Nanobody mutants against a dinitrogenase iron-molybdenum cofactor protein

The target, from Clostridiaceae and possibly one domain of a larger protein: MRIAVAVTGDIISDHFGHCENYQVFELENGEIIKEENHKNPGHAPGITPPIFVAGLNVEAAIGGTVGQGAVDVMKEAGVDVILGVSGDPRTAAKDYAAGKLSTDADAIKKCGNC

The starting nanobody: QVQLVETGGGLVQTGGSLRLSCKASGRTDSIRFVGWFRQAPGKERDFVAKIFWITGRTTYADSVKGRFTISRDNASNMVYLLMNNLKPEDTAVYYCAAVAVLADPYGNLYIGTYWGQGTQVTVSS

This is the structural model for those sequences.
């Protein structure tokens, strides 16, 4: 299981698209077996954070808030989008793998450019 | 960019089994996942199962869990749907689809979704 977490300053970013890095955790039997760090490319012509995350071969993406357009892009690529999450990235990845984490509907924003 | 061809459809009795095949060709190195979808006459196209290309993890619709198995052959770019304990309500045209993350000549990333032409599955009483 591969899970991306939006990270700023070693904690889960409150803004999915404006984080410093996307950390990817690979889990087996509820344990993290591999960690990758991917610098956020930002918003640029031809590259957007949701498309970048979709290209990381992850099954889920975790963060604070993001616009619906970004949710739609990631869902099209088969990525489960979990919002409204804060705190430690590794704990969140483990909680998702254990089925303890679900989307907070209030964290979704209507923003085409978020 | 990605081409998909389904085979293995046919007529089968209730309780029977059938295996569908999907051959992927072209830019298969860019595939995120392959899924099976089905469309019964007069109904919308419904999700059946998907397999992630790199990890091999699978997801199933509730209506097929425990009866259907999606798999991938590592060597051949083949995706299979093994359908056991078939019911009349499984009667549909079955489509495979691939979702890929691709780059254009300028390096811009985009999502491509590619469909096969479908294969008929008919389950008789």
């Amino acid at each position: 299981m591969r899970i991306a977490v939006a990270v700023t300053g070693d904690i889960i970013s409150d803004h999915f698209g404006h984080c410093e890095n996307y950390q990817v955790f690979e889990l087996e039997n509820g344990e993290i077996i591999k960690e990758e760090n991917h610098k956020n490319p930002g918003h640029a012509p031809g590259i957007t954070p949701p498309i970048f995350v979709a290209g990381l071969n992850v099954e889920a993406a975790i963060g604070g808030t993001v616009g619906q357009g970004a949710v739609d892009v990631m869902k099209e690529a088969g990525v489960d989008v979990i919002l409204g999450v804060s705190g430690d990235p590794r704990t969140a990845a483990k909680d998702y793998a254990a089925g303890k984490l679900s989307t907070d509907a209030d964290a979704i924003k209507k923003c085409g450019n978020c | 960019q990605v081409q998909l061809v389904e085979t293995g459809g046919g007529l089968v009795q209730t309780g029977g089994s059938l295996r569908l095949s999907c051959k992927a060709s072209g830019r298969t190195d860019s595939i995120r996942f392959v899924g099976w979808f089905r469309q019964a006459p007069g109904k919308e196209r419904d999700f059946v199962a998907k397999i992630f290309w790199i990890t091999g993890r699978t997801t199933y619709a509730d209506s097929v869990k425990g009866r259907f198995t999606i798999s991938r052959d590592n060597a051949s770019n083949m995706v299979y749907l093994l359908m056991n304990n078939l019911k009349p309500e499984d009667t549909a045209v079955y489509y495979c689809a691939a979702v890929a993350v691709l780059a254009d000549p300028y390096g811009n990333l985009y999502i491509g979704t590619y469909w096969g032409q479908g294969t008929q599955v008919t389950v008789s009483s």

The site comprised the target's helical residues I51, A54, G55, V73, E76 and A77, strand residues M1 and R2, and loop residues 45–47, 57–59 and 78–79. Both chains are numbered sequentially, without an antibody scheme. All structures were modeled, so every binding effect here is a prediction and not a measurement. Mutations are always in the binder, and each mutant was made from and compared with the parent, the best design up to that point.

The predicted effect of R32L+Y110E+T113D on binding was a large reduction. In CDR1, R32 had hydrogen-bonded to target N57 and the backbone of target A54 and V58, which a leucine side chain cannot do. In CDR3, Y110 and T113 had only grazed target I51 and E76, and the new acids may have been repelled by the latter. The mutant had no reliable pose, and the causes could not be separated.

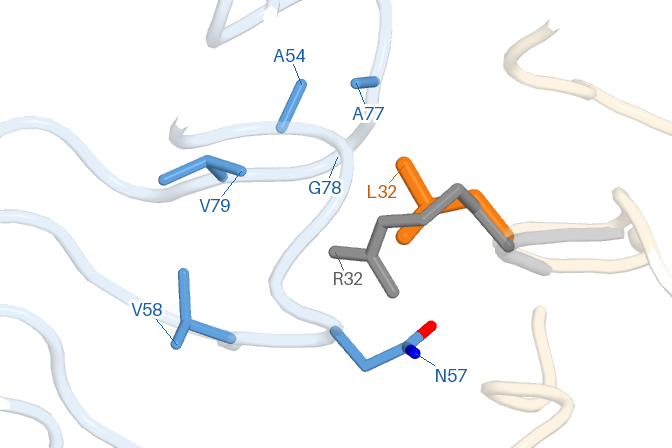
R32L overlaid on the parent's pose near target A54, N57 and V58, with the old side chain gray, the new one orange and target residues blue. Here and below, any dashes link polar atoms that lie close in one sampled model; the text follows the consensus of the predictions, so the two can differ.

Adding F52R was expected to make binding much weaker. F52, in CDR2, had lain against target E59. Arginine might in principle pair with that glutamate, but the model found no convincing placement for the binder, suggesting that the flat ring mattered more than a complementary charge.

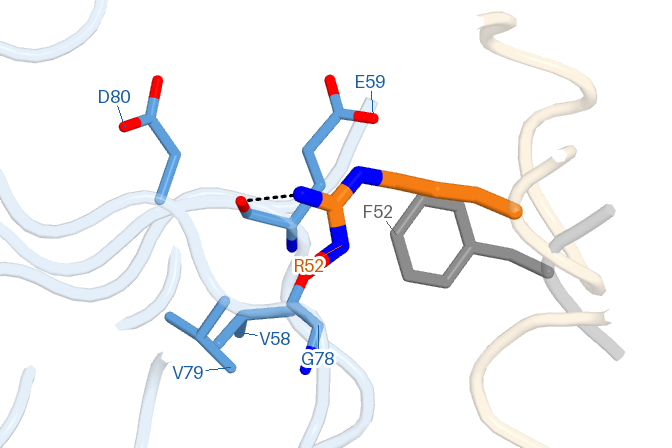
F52R beside target V58, E59 and G78.

F33L+G107D yielded a far looser binder in the model, without a dependable pose. F33 of CDR1 had covered target A77 and G78, small residues that let a ring approach the backbone. G107 of CDR3 had just brushed target G46. Either the smaller leucine or a charged side chain replacing a flexible glycine could have been responsible.

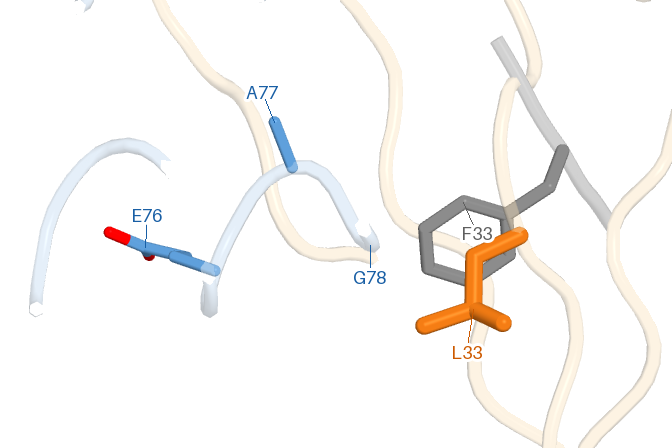
F33L beside target E76, A77 and G78.

The computed effect of R32N+F52Y+I54F was an improvement. N32 lost the arginine's bonds to target N57 and V58, kept one to the backbone of target A54 and added one to that of A77. Y52 still rested on target E59 and, now bearing a hydroxyl, bonded to the backbone of target G78. The larger F54, in CDR2, reached target R2 as well as N57, and binder V99 settled against target A77. No single mutation could be credited, and all three went into the new parent.

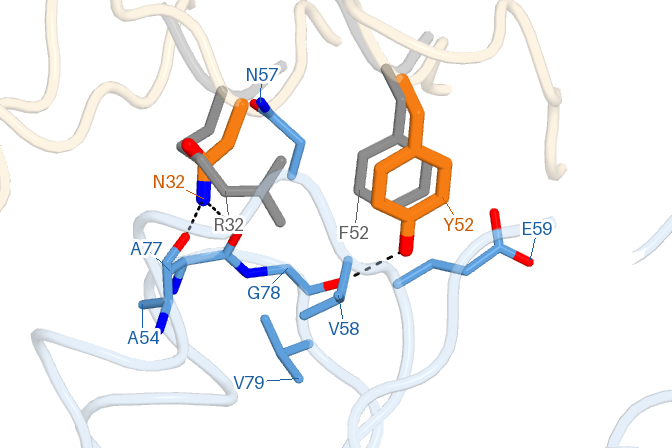
R32N and F52Y among target A54, N57, E59, A77 and G78.

Adding I111A was predicted to weaken binding sharply. I111, in CDR3, had sat against target I51, V73, E76 and A77, a largely nonpolar helical surface suited to a branched hydrocarbon. The mutant could not be placed with confidence, probably because a methyl group left too much of that surface uncovered in this parent.

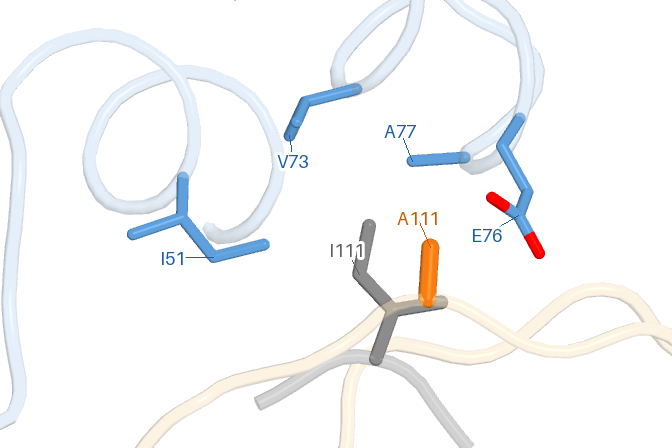
I111A facing target I51, V73, E76 and A77.

N32R+Y52G+F54I gave a much looser modeled binder with an uncertain pose. It removed the residues that had bonded to the backbone of target A54, A77 and G78 and packed on target R2, N57 and E59. With positions 32 and 54 reverted, this was simply the starting nanobody with glycine at 52, which again pointed to a need for the ring.

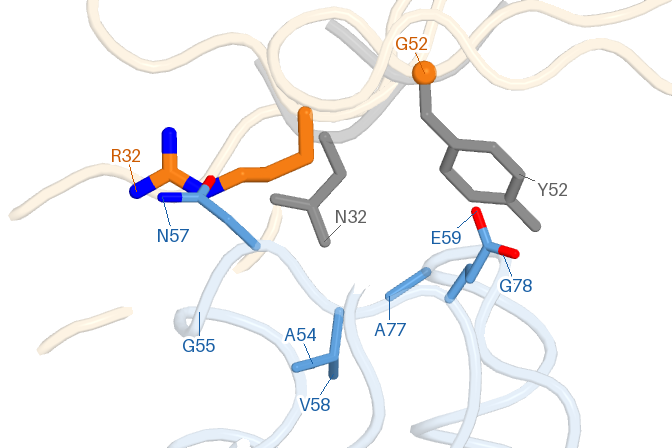
N32R and Y52G overlaid on the parent's pose near target A54, N57, E59 and G78.

The predicted effect of Y52Q+T55D was a steep drop in binding, and no trustworthy pose emerged. Glutamine can form hydrogen bonds but lacks the broad face that Y52 had laid on target E59. T55, in CDR2, had touched target R2. An aspartate there might have paired with the arginine, but any such benefit did not rescue this mutant.

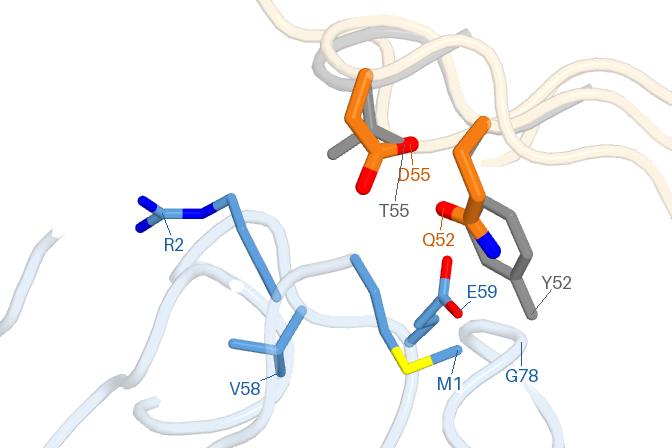
Y52Q and T55D overlaid on the parent's pose near target R2, E59 and G78.

Adding I31K was expected to make binding tighter. In CDR1, I31 had only skimmed target N57, and K31 made no lasting contact with the target, while binder V99 stopped packing on target A77. The contacts did not explain the gain. K31 was carried forward.

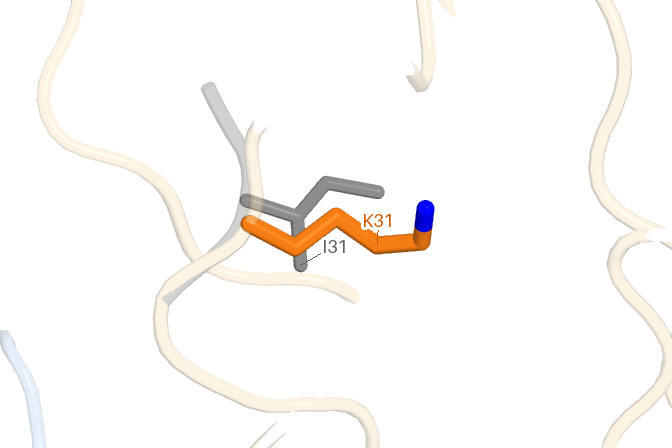
I31K, with no target residue near enough to draw.

R57N yielded a binder predicted to be far looser. Binder R57, in CDR2, had formed a salt bridge with target E59 and lain along both E59 and M1. The asparagine still touched and hydrogen-bonded to the glutamate, but the charge pair and the methionine contact were gone. A neutral hydrogen bond was apparently a poor substitute for arginine's charge and reach.

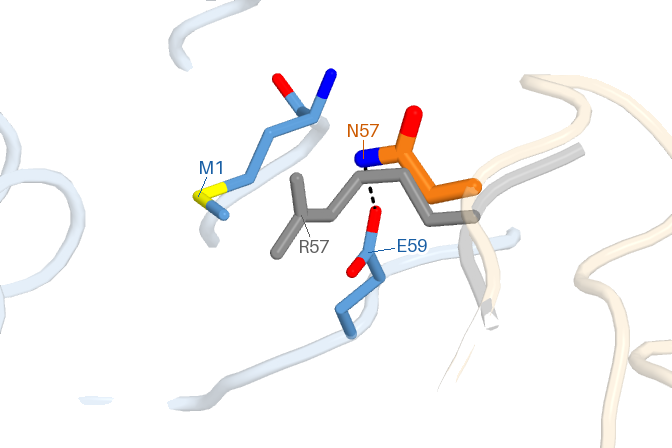
Binder R57N beside target M1 and E59.

The modeled effect of V99P+G112T, both in CDR3, was an improvement. P99 packed on target A77, where the valine had been barely in touch, and T112 lightly met target E76, where the glycine had made no stable contact. Elsewhere in the binder, T113 gained a backbone hydrogen bond to target E76, L109 packed on target G46, and N32 traded the backbone of target A54 for that of V58. Binder V101 moved off target A54 and G55. Proline and threonine both restrict the backbone, so they may have steadied the loop in a better position. The pair joined the parent.

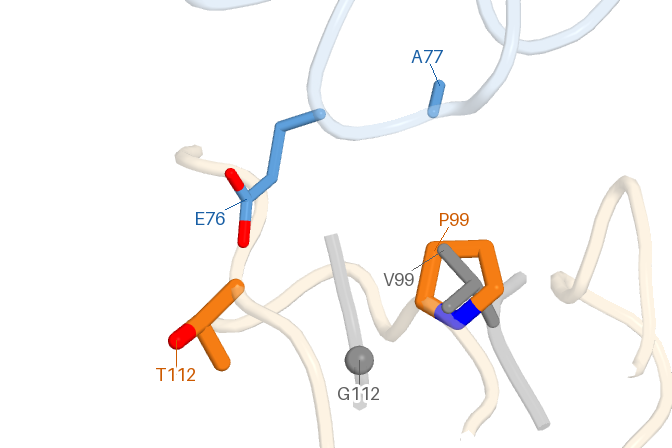
V99P and G112T beside target E76 and A77.

Adding N32R+Y52F+F54L was predicted to make binding much weaker, with no credible pose. N32 had bonded to the backbone of target V58 and A77, Y52 to that of G78, and F54 had spanned target R2 and N57. The mutant had a longer residue at 32, no hydroxyl at 52 and no ring at 54. Keeping an aromatic residue at 52 was evidently not enough by itself.

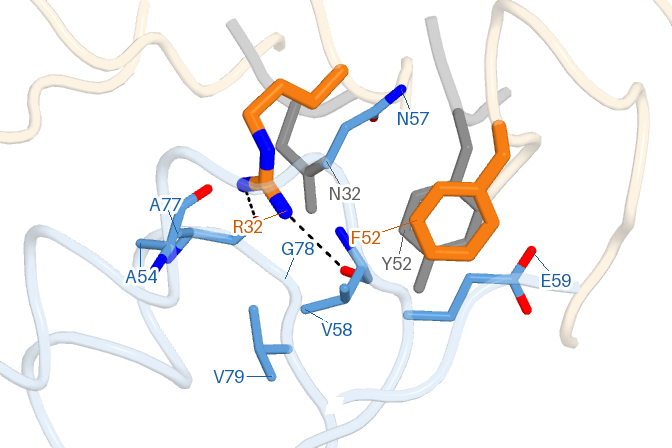
N32R and Y52F among target V58, E59, A77 and G78.

Y52L+F54V+L109F produced a far looser computed binder that could not be reliably positioned. Smaller aliphatic groups replaced the CDR2 rings that had covered target E59, R2 and N57. In CDR3, L109 had fitted against target G46 and I51, where phenylalanine may have been too bulky, though the CDR2 changes alone could have accounted for the loss.

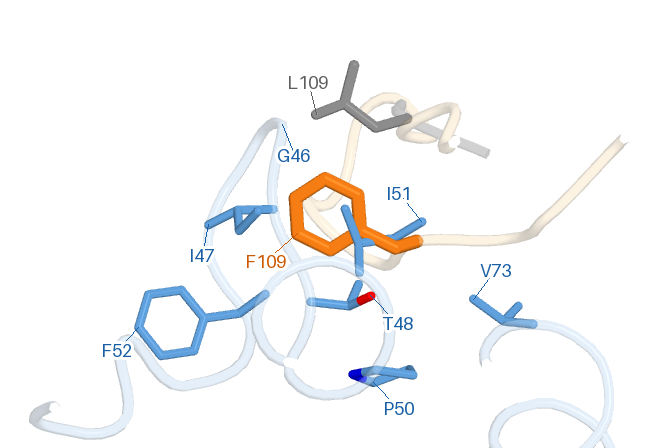
L109F overlaid on the parent's pose near target G46, I47 and I51.

The predicted effect of R57N+I111A was a large reduction, and the pose became uncertain. The mutant gave up the arginine that paired with target E59 and shortened the side chain covering target I51, V73, E76 and A77. Each mutation had been harmful in an earlier parent, but their shares here were unknown.

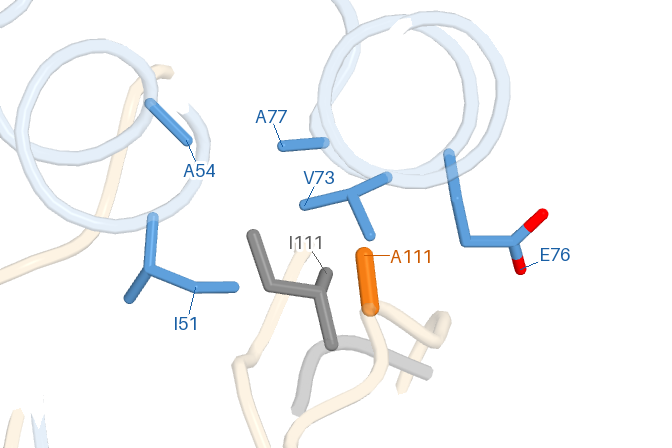
I111A facing target I51, V73, E76 and A77.

Adding K31I+I111A was expected to tighten binding. Position 31 had no steady target contact as either residue. A111 kept target E76 and A77 but no longer reached I51 or V73. Binder V101 took up target I51, P99 extended to target G78, and N32 bonded to the G78 backbone as Y52 let go of it. Binder F33 lost target A77, and L109 stopped packing on target G46. This mutant differed from the earlier I111A single mutant only by V99P+G112T, so that pair seemed to let CDR3 accommodate the alanine. It became the parent, restoring I31.

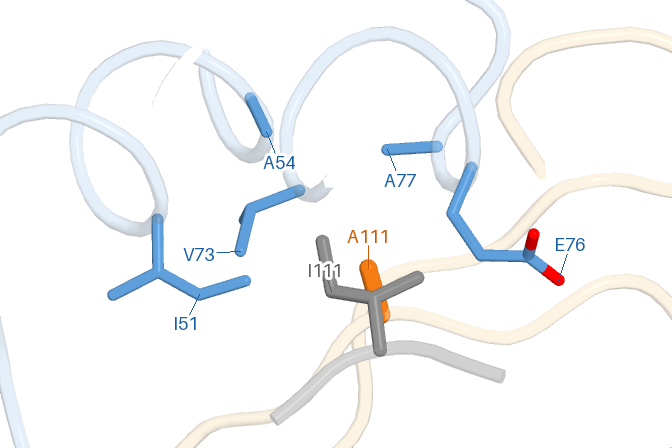
I111A beside target I51, A54, V73, E76 and A77.

Y52K yielded a much looser binder in the model, with no well-defined pose. In this parent Y52 packed on target E59 without the bond to G78, so the loss was most simply attributed to the ring. Like arginine, lysine could not replace it despite the neighboring acid.

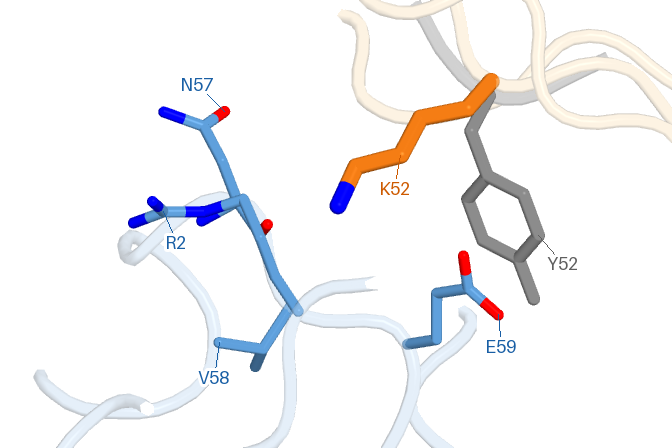
Y52K overlaid on the parent's pose near target N57, V58 and E59.

The computed effect of Y52D+V101L was a severe reduction, leaving the binder's placement in doubt. Aspartate removed the ring and put a negative charge near target E59. V101, in CDR3, had nestled against target I51, A54 and G55, and the longer leucine may have crowded that helix, but it was not tested alone.

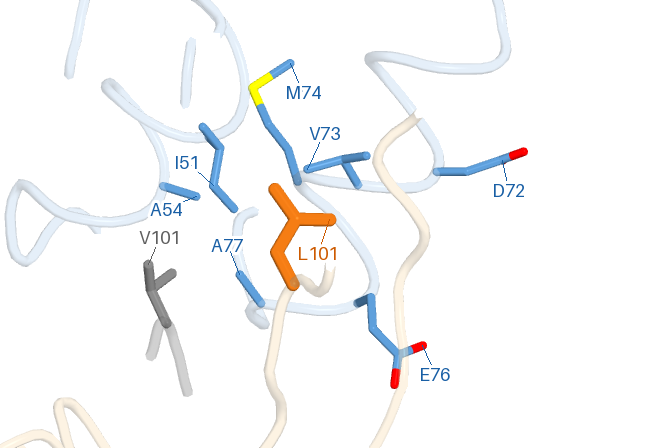
V101L overlaid on the parent's pose near target I51, A54 and V73.

Adding Y52D+R57Y was predicted to make binding far weaker, again without a reliable pose. Both parent residues had packed on target E59, and binder R57 had also paired with its charge and touched target M1. The glutamate would now have a like charge nearby and no positive partner, a plausible reason for the loss.

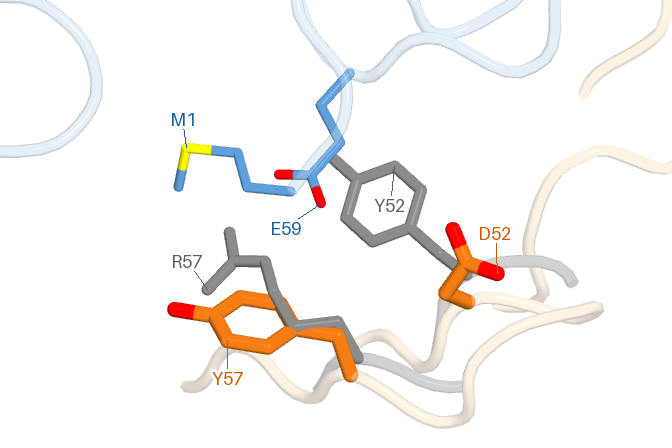
Y52D and R57Y overlaid on the parent's pose near target M1 and E59.

The best design was the parent reached with K31I+I111A. Relative to the start it carried R32N+F52Y+I54F+V99P+I111A+G112T, and it was predicted to bind far better, with a confidently modeled interface.

Its sequence: QVQLVETGGGLVQTGGSLRLSCKASGRTDSINFVGWFRQAPGKERDFVAKIYWFTGRTTYADSVKGRFTISRDNASNMVYLLMNNLKPEDTAVYYCAAPAVLADPYGNLYATTYWGQGTQVTVSS

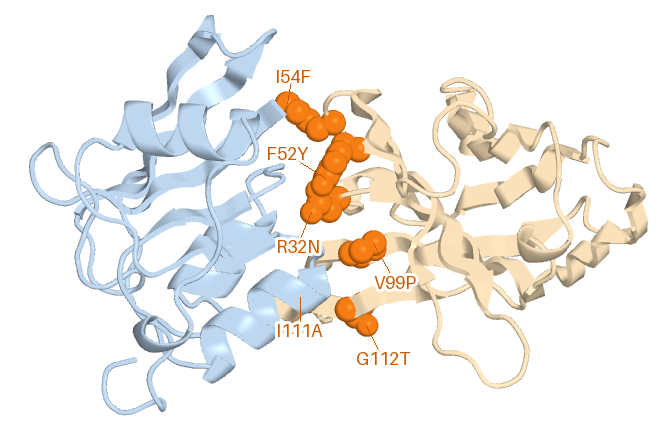
The final complex, with the target pale blue, the binder pale orange and the side chains that differ from the start as orange spheres.

The predictions favored a CDR2 built around target E59, with an aromatic ring at binder 52 for packing and arginine at 57 for the salt bridge and the contact with target M1. Binder F54 and T55 covered target R2, with F54 also on target N57. In CDR1, the favored design had a short hydrogen-bonding residue, N32, at the backbone of target A77 and G78, and a ring, F33, over G78. The preferences at 32, 33 and 54 rested only on combined mutations.

In CDR3, the models favored compact nonpolar side chains: V101 on target I51, A54 and G55, L109 on target I47 and I51, and P99 and A111 around target A77. The loop was also held by N108 against target G46, a backbone hydrogen bond from L109 to G46, and hydrogen bonds from T113 to target E76.

The predictions argued against replacing the ring at binder 52, especially with a basic residue or glycine, and against giving up the arginine at 57. Every mutant that added an acid was also disfavored, though always alongside other changes. Shrinking position 111 was tolerated only with P99 and T112 present, so the side chain favored there appeared to depend on the rest of the loop.